The target was a DUF3887 domain-containing protein from the Bacteroidota/Chlorobiota group.

Target sequence: MKKLNLILGLIIFSAFFANTKAQTTKEALTQVLEFSKAKKFAEAAPLIAYDGTDETKKFKAAFNAKDENDLNSVKRICKKIKALVDISDSYEIGAQTEIEKDGIKWFVTEVGFKSGNQSLKTVFSFVKINDKFLLGDVD

Starting binder sequence: DLIKIFEKLDDESAFELVKFEVYLAINKGLSKEGRRELFSFIILFAKKFNIDPNELFLYLADYVIKE

Folding the sequences together gives this model.
């Protein structure tokens, strides 16, 4: 009986786990930009760190798309991101850096939103929660 | 051209024009030429007051979205 298919299955399975476990801020940022541009706010919510009035969840969990107040917060954030994309001809995602602020480790990426010879440089800051990067600030 | 007109506006009129262009960008969309003019207006206004043009755009976008 052929054992090669089982070995190939194990190799492919291992690659899936490694790729899933290796999420980067660039991957999270790209998904947020795409969901924002497409007005897919419920899909963006799991990628955005909660920053509402519940201090126990602030920067410790994602927004919940099934909560109306959470979804409204996500919509506001995503509409601002969509505005940056919509006014641009293109954008360039910069390198990740790390800073610590107020006891939180932030993973920071600058994006250059370009129109002709001009650009606006916007800073996207992520927190890492359970091996996932969640967007916590746009500045 | 519109840049020369913008530069002759008083500060309050210039701010209202930039805010209106951001409103159009968010709610209606802008042409390619409109987007380039908006970038220019933001940069010129921000330069006049020595502020970061990115911070100005984000402030205006946030303000417009709250409406």
């Amino acid at each position: 009986m052929k054992k090669l298919n089982l070995i190939l299955g194990l190799i492919i399975f291992s690659a899936f786990f490694a790729n899933t476990k290796a999420q980067t801020t660039k991957e999270a940022l790209t998904q947020v930009l795409e969901f924002s541009k497409a007005k897919k706010f419920a899909e963006a919510a799991p990628l955005i760190a909660y920053d509402g009035t519940d201090e126990t969840k602030k920067f410790k969990a994602a927004f919940n798309a099934k909560d109306e107040n959470d979804l409204n917060s996500v919509k506001r954030i995503c509409k601002k991101i969509k505005a940056l994309v919509d006014i641009s001809d293109s954008y360039e995602i910069g390198a990740q850096t790390e800073i610590e602020k107020d006891g939180i480790k932030w993973f920071v990426t600058e994006v250059g939103f370009k129109s002709g010879n001009q650009s606006l440089k916007t800073v996207f800051s992520f927190v890492k929660i359970n091996d996932k990067f969640l967007l916590g600030d746009v500045d | 051209d519109l840049i020369k007109i913008f530069e002759k506006l008083d500060d309050e009129s210039a701010f209202e024009l930039v805010k209106f262009e951001v409103y159009l960008a968010i709610n209606k969309g802008l042409s390619k030429e409109g987007r380039r003019e908006l970038f220019s207006f933001i940069i010129l206004f921000a330069k006049k007051f020595n502020i970061d043009p990115n911070e100005l755009f984000l402030y205006l976008a946030d303000y417009v979205i709250k409406e």

All structures were computer-generated, and their effects on binding were predicted rather than measured.

When the binder was given glutamate in place of Lys32 (helix 3) and valine in place of Pro53 (helix 4), it was predicted to be a far looser partner. Lys32 had only grazed the target's Asp89, and Pro53 had rested against its Leu120. The mutant could not be placed reliably, so repulsion between the new glutamate and Asp89 was only a possible cause. The starting sequence remained the working design.

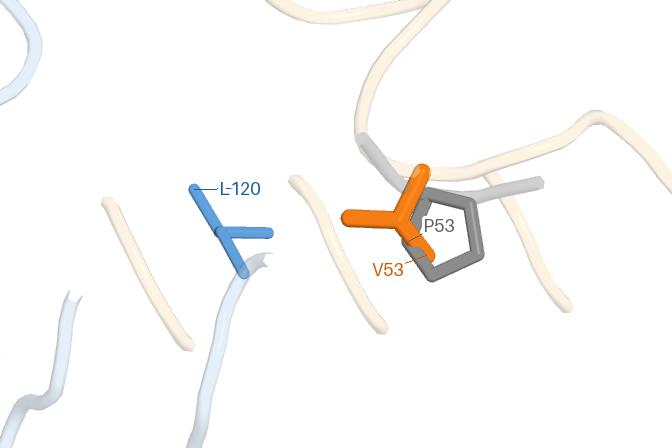
Valine in place of binder Pro53 near target Leu120, with the old side chain gray, the new one orange and the target blue. Here and below, any dashes link polar atoms that lie close in one sampled model; the text follows the consensus of the predictions, so the two can differ.

With glutamate in place of Arg36, isoleucine in place of Glu55 and tyrosine in place of Asp62, the binder was expected to bind far worse. Arg36, in helix 3, had formed a salt bridge with target Asp89. In helix 4, Glu55 had lain near the like-charged target Asp139, and Asp62 against target Lys80. No dependable complex emerged, though reversing the charge opposite Asp89 may have outweighed any relief near Asp139.

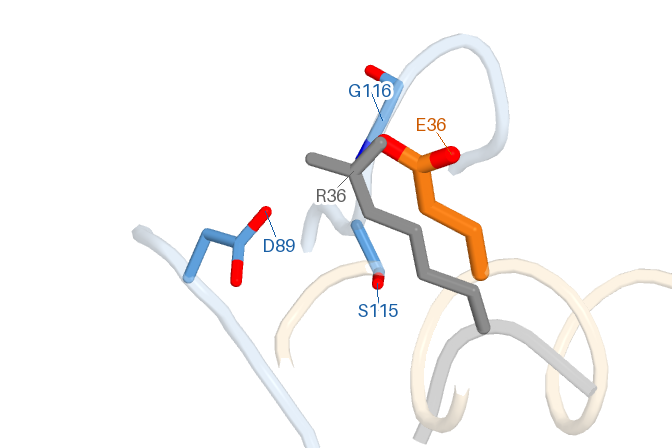
Glutamate in place of binder Arg36, with target Asp89, Ser115 and Gly116.

Where the binder carried leucine in place of Ile26, tyrosine in place of Arg35 and alanine in place of Asp62, its computed affinity fell. Leu26, in helix 2, kept the contact with target Ala83. Tyr35, in helix 3, lay against target Asp86 and Ile87 but lacked arginine's salt bridge to Asp89, and Ala62 no longer reached target Lys80. Either lost charge could have contributed.

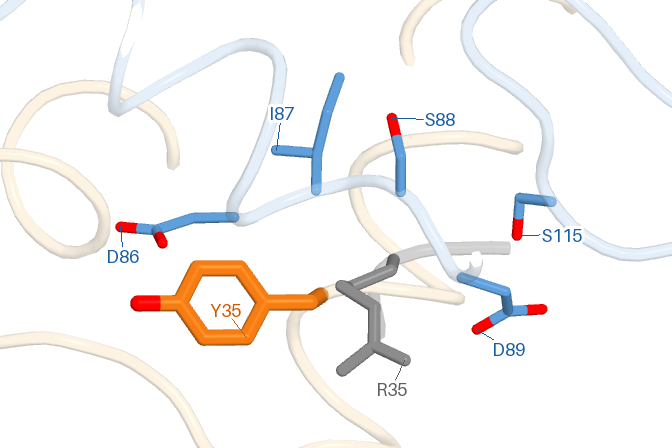
Tyrosine in place of binder Arg35, with target Asp86, Ile87 and Asp89.

Predicted binding with leucine in place of Ser40, in the binder's helix 3, was severely impaired. Serine had made a hydrogen bond to target Gln118, whereas leucine found no lasting contact. As this was the only change, the position appeared to suit a small polar side chain over a larger hydrocarbon.

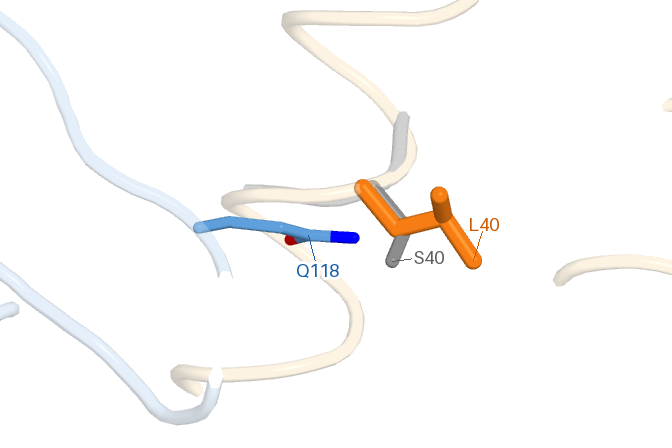
Leucine in place of binder Ser40, with target Gln118.

Given tyrosine in place of Arg36, phenylalanine in place of Leu58 and alanine in place of Asp62, the binder was modelled as a much weaker partner. Leu58, in helix 4, had nestled among target Lys80, Leu84 and Asp139. The mutant again removed the arginine that paired with target Asp89, but without a trustworthy bound structure the effects of the changes could not be traced.

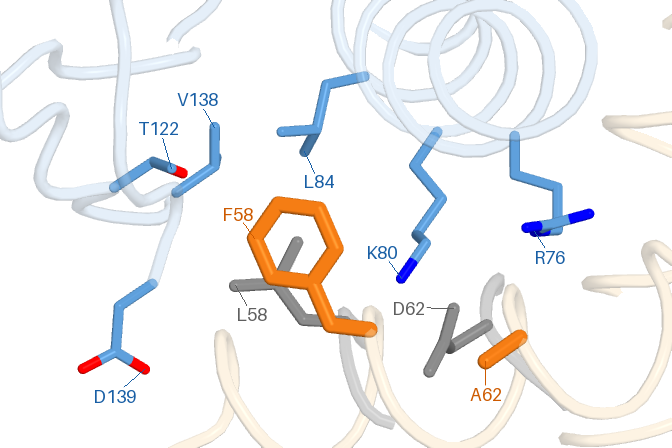
Phenylalanine in place of binder Leu58 and alanine in place of Asp62, with target Lys80, Leu84 and Asp139.

A mutant with tyrosine in place of Phe39, serine in place of Glu55 and phenylalanine in place of Leu58 was expected to bind worse. Phe39, in helix 3, had lain between target Ile87 and the strand residues spanning Phe113 to Leu120. Tyrosine kept those contacts and added hydrogen bonds to target Ser88 and the Phe113 backbone. Ser55 hydrogen-bonded to target Asp139, and Phe58 extended to target Thr122 and Val138. These gains did not explain the decline, which may have arisen elsewhere: binder Asn54 lost its bond to the target's Lys121 backbone, and binder Phe57 left target Leu120.

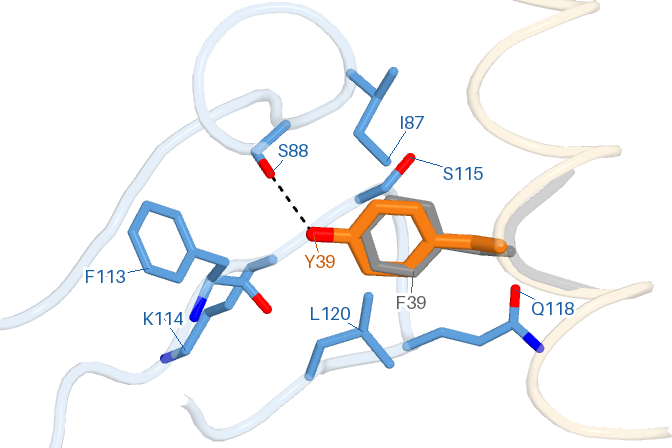
Tyrosine in place of binder Phe39, with target Ile87, Ser88, Phe113 and Leu120.

Where leucine stood in place of both Phe39 and Phe57, the binder's predicted affinity dropped steeply. Phe57, in helix 4, had covered a hydrophobic patch of target Ala83, Leu84, Ile87 and Leu120, whose edge Phe39 shared. No reliable binding geometry was found, perhaps because the smaller leucines could not fill the space both rings had left.

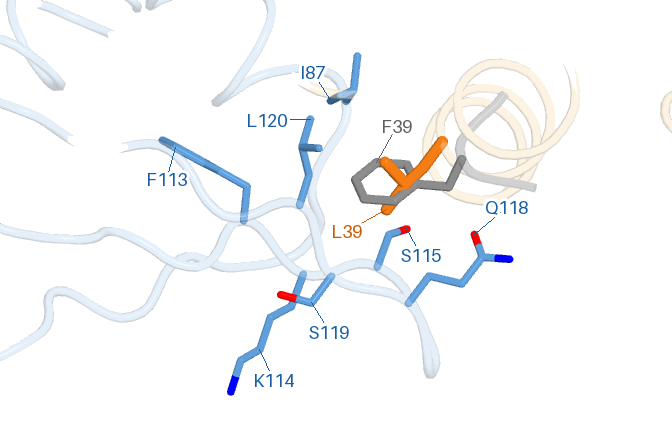
Leucine in place of binder Phe39, with target Ile87, Phe113, Gln118 and Leu120.

Modelled binding with glutamine in place of Arg35 and asparagine in place of Leu58 was impaired. The binder's Gln35 stayed against target Ile87 and bonded to the Asp86 backbone, but the salt bridge to Asp89 was gone. Its Asn58 lost target Leu84 and only brushed Lys80, Val138 and Asp139, suggesting that a polar amide filled this site poorly. No change had yet been adopted.

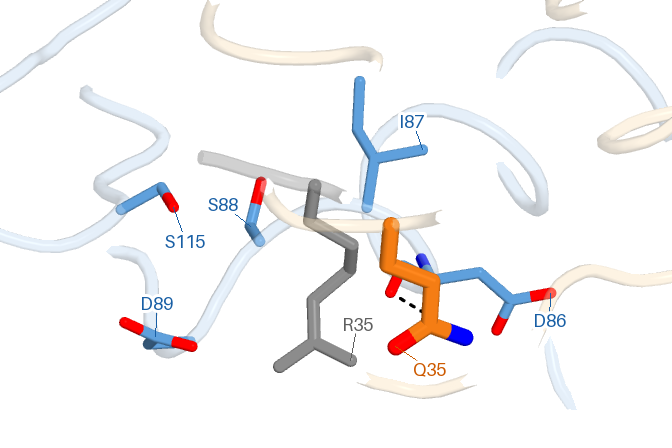
Glutamine in place of binder Arg35, with target Asp86, Ile87 and Asp89.

When leucine was introduced in place of Ile65, late in helix 4, the binder became a tighter predicted partner. Isoleucine had touched target Arg76, Lys79 and Lys80, and leucine kept only the lysines. Binder Ala61 now met target Lys80 and binder Phe39 met target Ser88, while other contacts lapsed, including the salt bridge from binder Arg35. The contacts gave no clear reason for the gain, although leucine's greater preference for helices may have helped. This mutant became the working design.

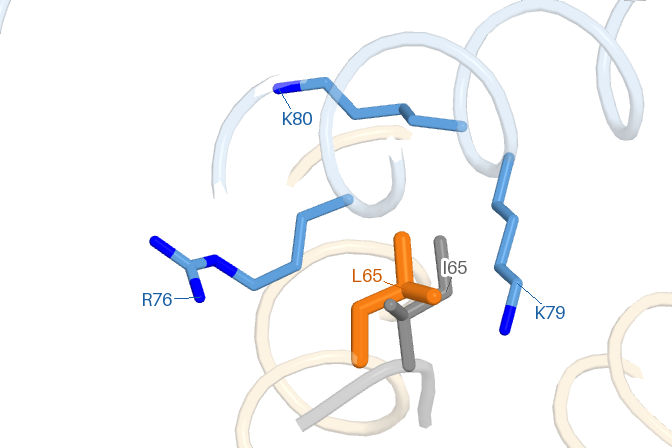
Leucine in place of binder Ile65, with target Arg76, Lys79 and Lys80.

With tyrosine in place of both Phe39 and Asn54, and valine in place of Ala61, the binder was expected to bind far worse than the working design. Asn54, in helix 4, had hydrogen-bonded to target Thr122 and to the backbone of Lys121 and Asp139. A bulky ring probably could not reproduce that close polar fit, but the complex was too uncertain to confirm it.

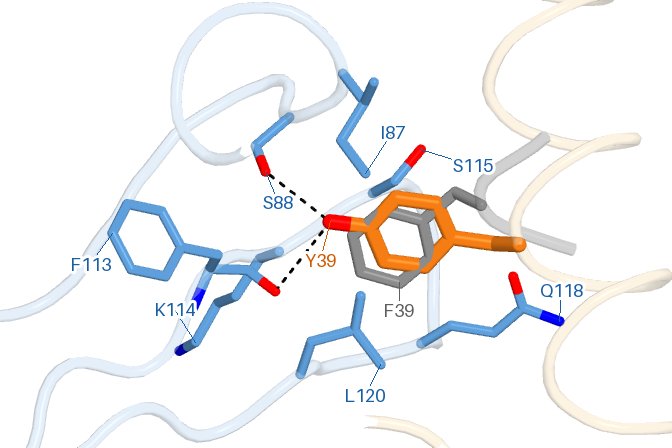
Tyrosine in place of binder Phe39, with target Ile87, Ser88, Ser115 and Gln118.

Where the binder had arginine in place of Lys32, glutamate in place of Ser40 and threonine in place of Asn54, computed affinity declined. Arg32 made a salt bridge to target Asp89 that lysine had not. However, Glu40 merely skimmed target Gln118, and Thr54 kept the hydrogen bond to target Lys121 while losing those to Thr122 and Asp139. The new ion pair apparently did not repay the lost bonds.

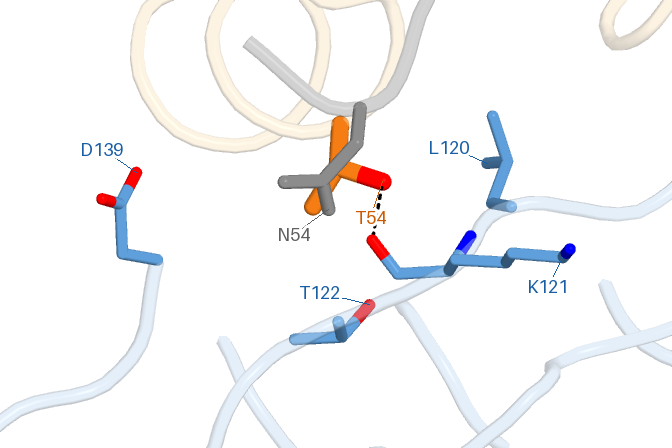
Threonine in place of binder Asn54, with target Lys121, Thr122 and Asp139.

Predicted binding with lysine in place of Glu7, asparagine in place of Ile43 and valine in place of Ala61 was greatly impaired. Binder position 7, in helix 1, made no lasting target contact in either form. In helix 3, Asn43 exchanged isoleucine's packing against target Gln118 for a hydrogen bond. Val61 added target Ala83, while binder Leu65 lost target Lys80. The contacts did not readily explain so large a fall, though lost nonpolar bulk at position 43 was one candidate.

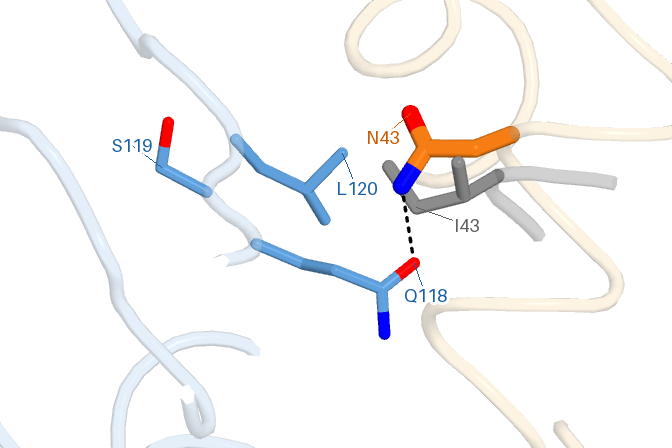
Asparagine in place of binder Ile43, with target Gln118, Ser119 and Leu120.

Given isoleucine in place of Val22, leucine in place of Ala25 and valine in place of Ala61, the binder was modelled as a tighter partner. In helix 2, position 22 stayed off the interface, but Leu25 settled against target Asp86 and Ile87, where alanine had scarcely reached Ile87. Val61 extended from target Lys80 to Ala83, and binder Leu38, Phe57 and Leu58 gained contacts with target Ile87, Leu120 and Leu84, respectively. Fuller nonpolar coverage of the target helix was a likely cause, although no change was isolated. All three entered the working design.

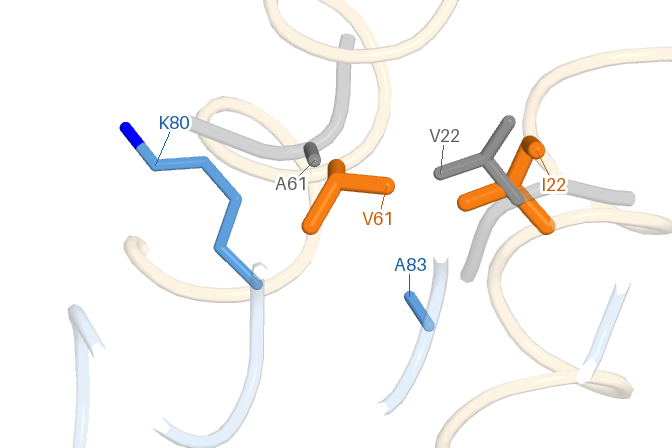
Valine in place of binder Ala61 and isoleucine in place of Val22, with target Lys80 and Ala83.

With tyrosine in place of Arg35 and glutamate in place of Phe57, the binder was expected to bind much more weakly. Both original residues had touched target Ile87, and the mutant had no credible bound arrangement. Burying a carboxylate in the hydrophobic patch that Phe57 had covered would probably have been costly.

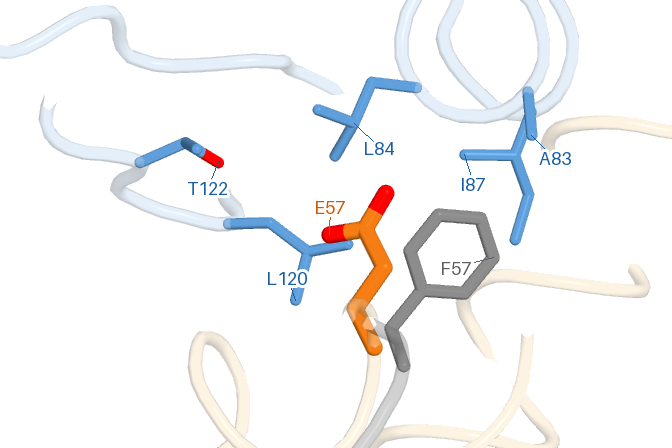
Glutamate in place of binder Phe57, overlaid on the working design's pose, with target Ala83, Leu84, Ile87 and Leu120.

Where methionine stood in place of Phe39, the binder's predicted affinity was roughly preserved. Methionine lost target Phe113 and Lys114 but retained Ile87, Ser88, Ser115 and Gln118 through Leu120. A long, flexible nonpolar side chain thus seemed able to stand in for the ring. The working design kept phenylalanine.

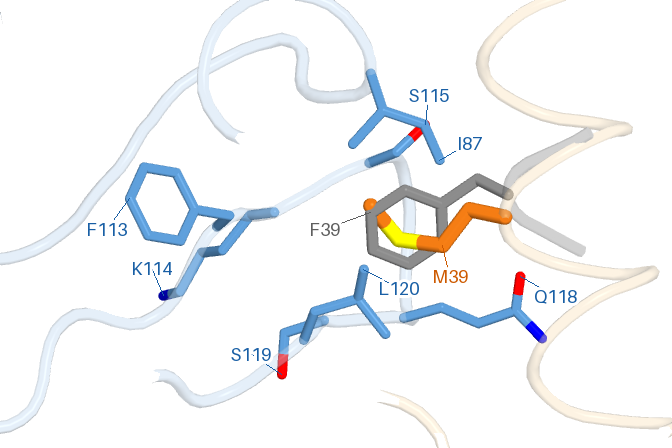
Methionine in place of binder Phe39, with target Ile87, Phe113, Lys114 and Leu120.

Computed binding with tyrosine in place of both Arg35 and Phe57, and histidine in place of Asp62, was strongly impaired. The binder's Tyr35 still met target Ile87, and its Tyr57 kept the hydrophobic contacts while bonding to the target's Ala83 backbone. His62, however, lost the salt bridges that aspartate had by then formed with target Arg76 and Lys80. That loss, or the cost of burying a hydroxyl at position 57, could have been responsible.

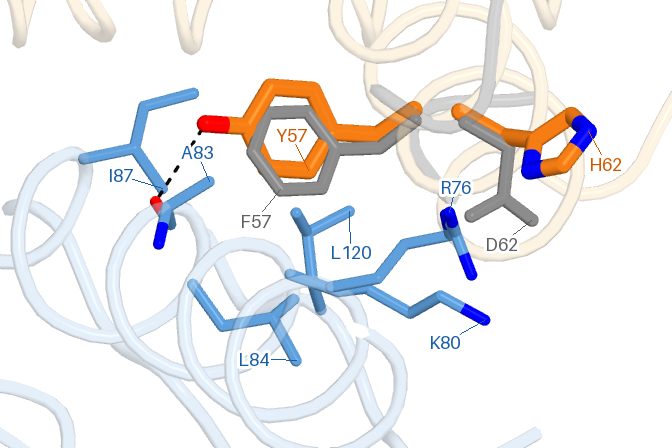
Tyrosine in place of binder Phe57 and histidine in place of Asp62, with target Arg76, Lys80, Ala83 and Leu84.

When the binder received methionine in place of Phe39, valine in place of Ile43 and threonine in place of Asn54, it was predicted to be an essentially unchanged partner. Met39 covered much of the ring's site, Val43 still touched target Gln118, and Thr54 retained a hydrogen bond only to target Lys121. Binder Ser40 also lost its bond to Gln118. New contacts from binder Arg35 to target Asp89, and from binder Arg36 to target Ser115 and Gly116, may have compensated. These changes were not kept.

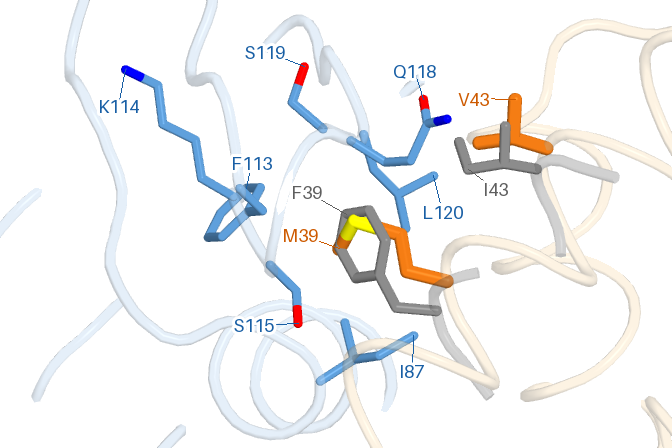
Methionine in place of binder Phe39 and valine in place of Ile43, with target Ile87, Ser115, Gln118 and Leu120.

With methionine in place of Ile43 and leucine in place of Phe45, both in helix 3, the binder was expected to bind better. Met43 lay against target Gln118 as isoleucine had, and position 45 remained outside the interface. Binder Leu25 gained target Ala83, while binder Phe39 drew away from target Ser88, Phe113 and Lys114. The contacts left the gain unexplained, though altered packing within the binder was a possibility. Both changes were retained.

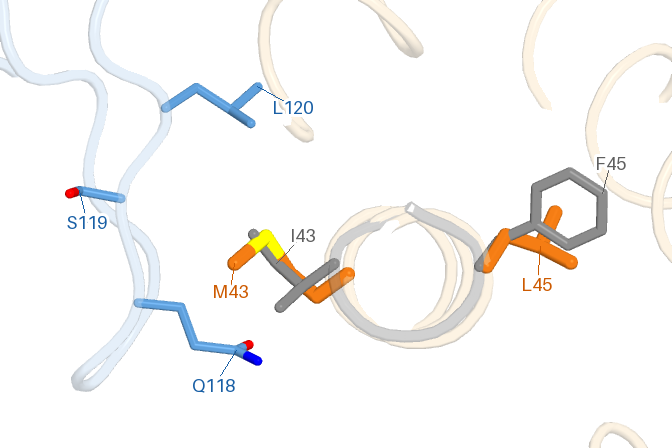
Methionine in place of binder Ile43 and leucine in place of Phe45, with target Gln118, Ser119 and Leu120.

This mutant was the best design overall and was predicted to bind far better than the starting binder. It carried the new residues Ile22, Leu25, Met43, Leu45, Val61 and Leu65.

Final binder sequence: DLIKIFEKLDDESAFELVKFEIYLLINKGLSKEGRRELFSFIMLLAKKFNIDPNELFLYLVDYVLKE

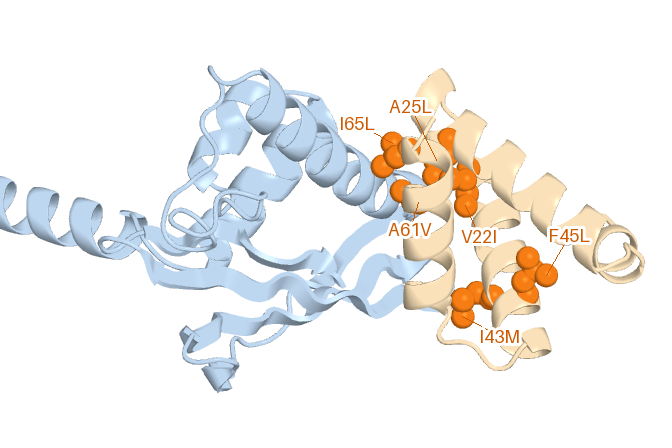
The final complex, with the target pale blue, the binder pale orange and side chains that differ from the start as orange spheres.

Overall, the predictions favored nonpolar coverage of the target's Ala83, Leu84, Ile87 and Leu120. Binder Phe57 sat at the center, surrounded by Leu25, Leu38, Pro53, Leu58 and Val61, and leucine was preferred to isoleucine at position 65, farther along the target helix. Facing the target strands, binder position 39 accepted phenylalanine or methionine, and position 43 fared best in designs that kept it nonpolar. The favored polar residues were binder Asn54 for hydrogen bonds to target Lys121, Thr122 and Asp139, a small Ser40 near target Gln118, an acidic Asp62 opposite target Arg76 and Lys80, and arginines at 35 and 36 near target Asp89. Threonine at 54 was tolerated in one combination.

The clearest single change to avoid was leucine at binder position 40. On evidence from combined changes only, the predictions also disfavored replacing binder Phe57, Leu58 or Asp62, placing tyrosine at 35, 36, 39 or 54, and setting acidic residues opposite target Asp89. Added hydrogen bonds did not ensure better predicted binding when existing contacts were lost alongside them.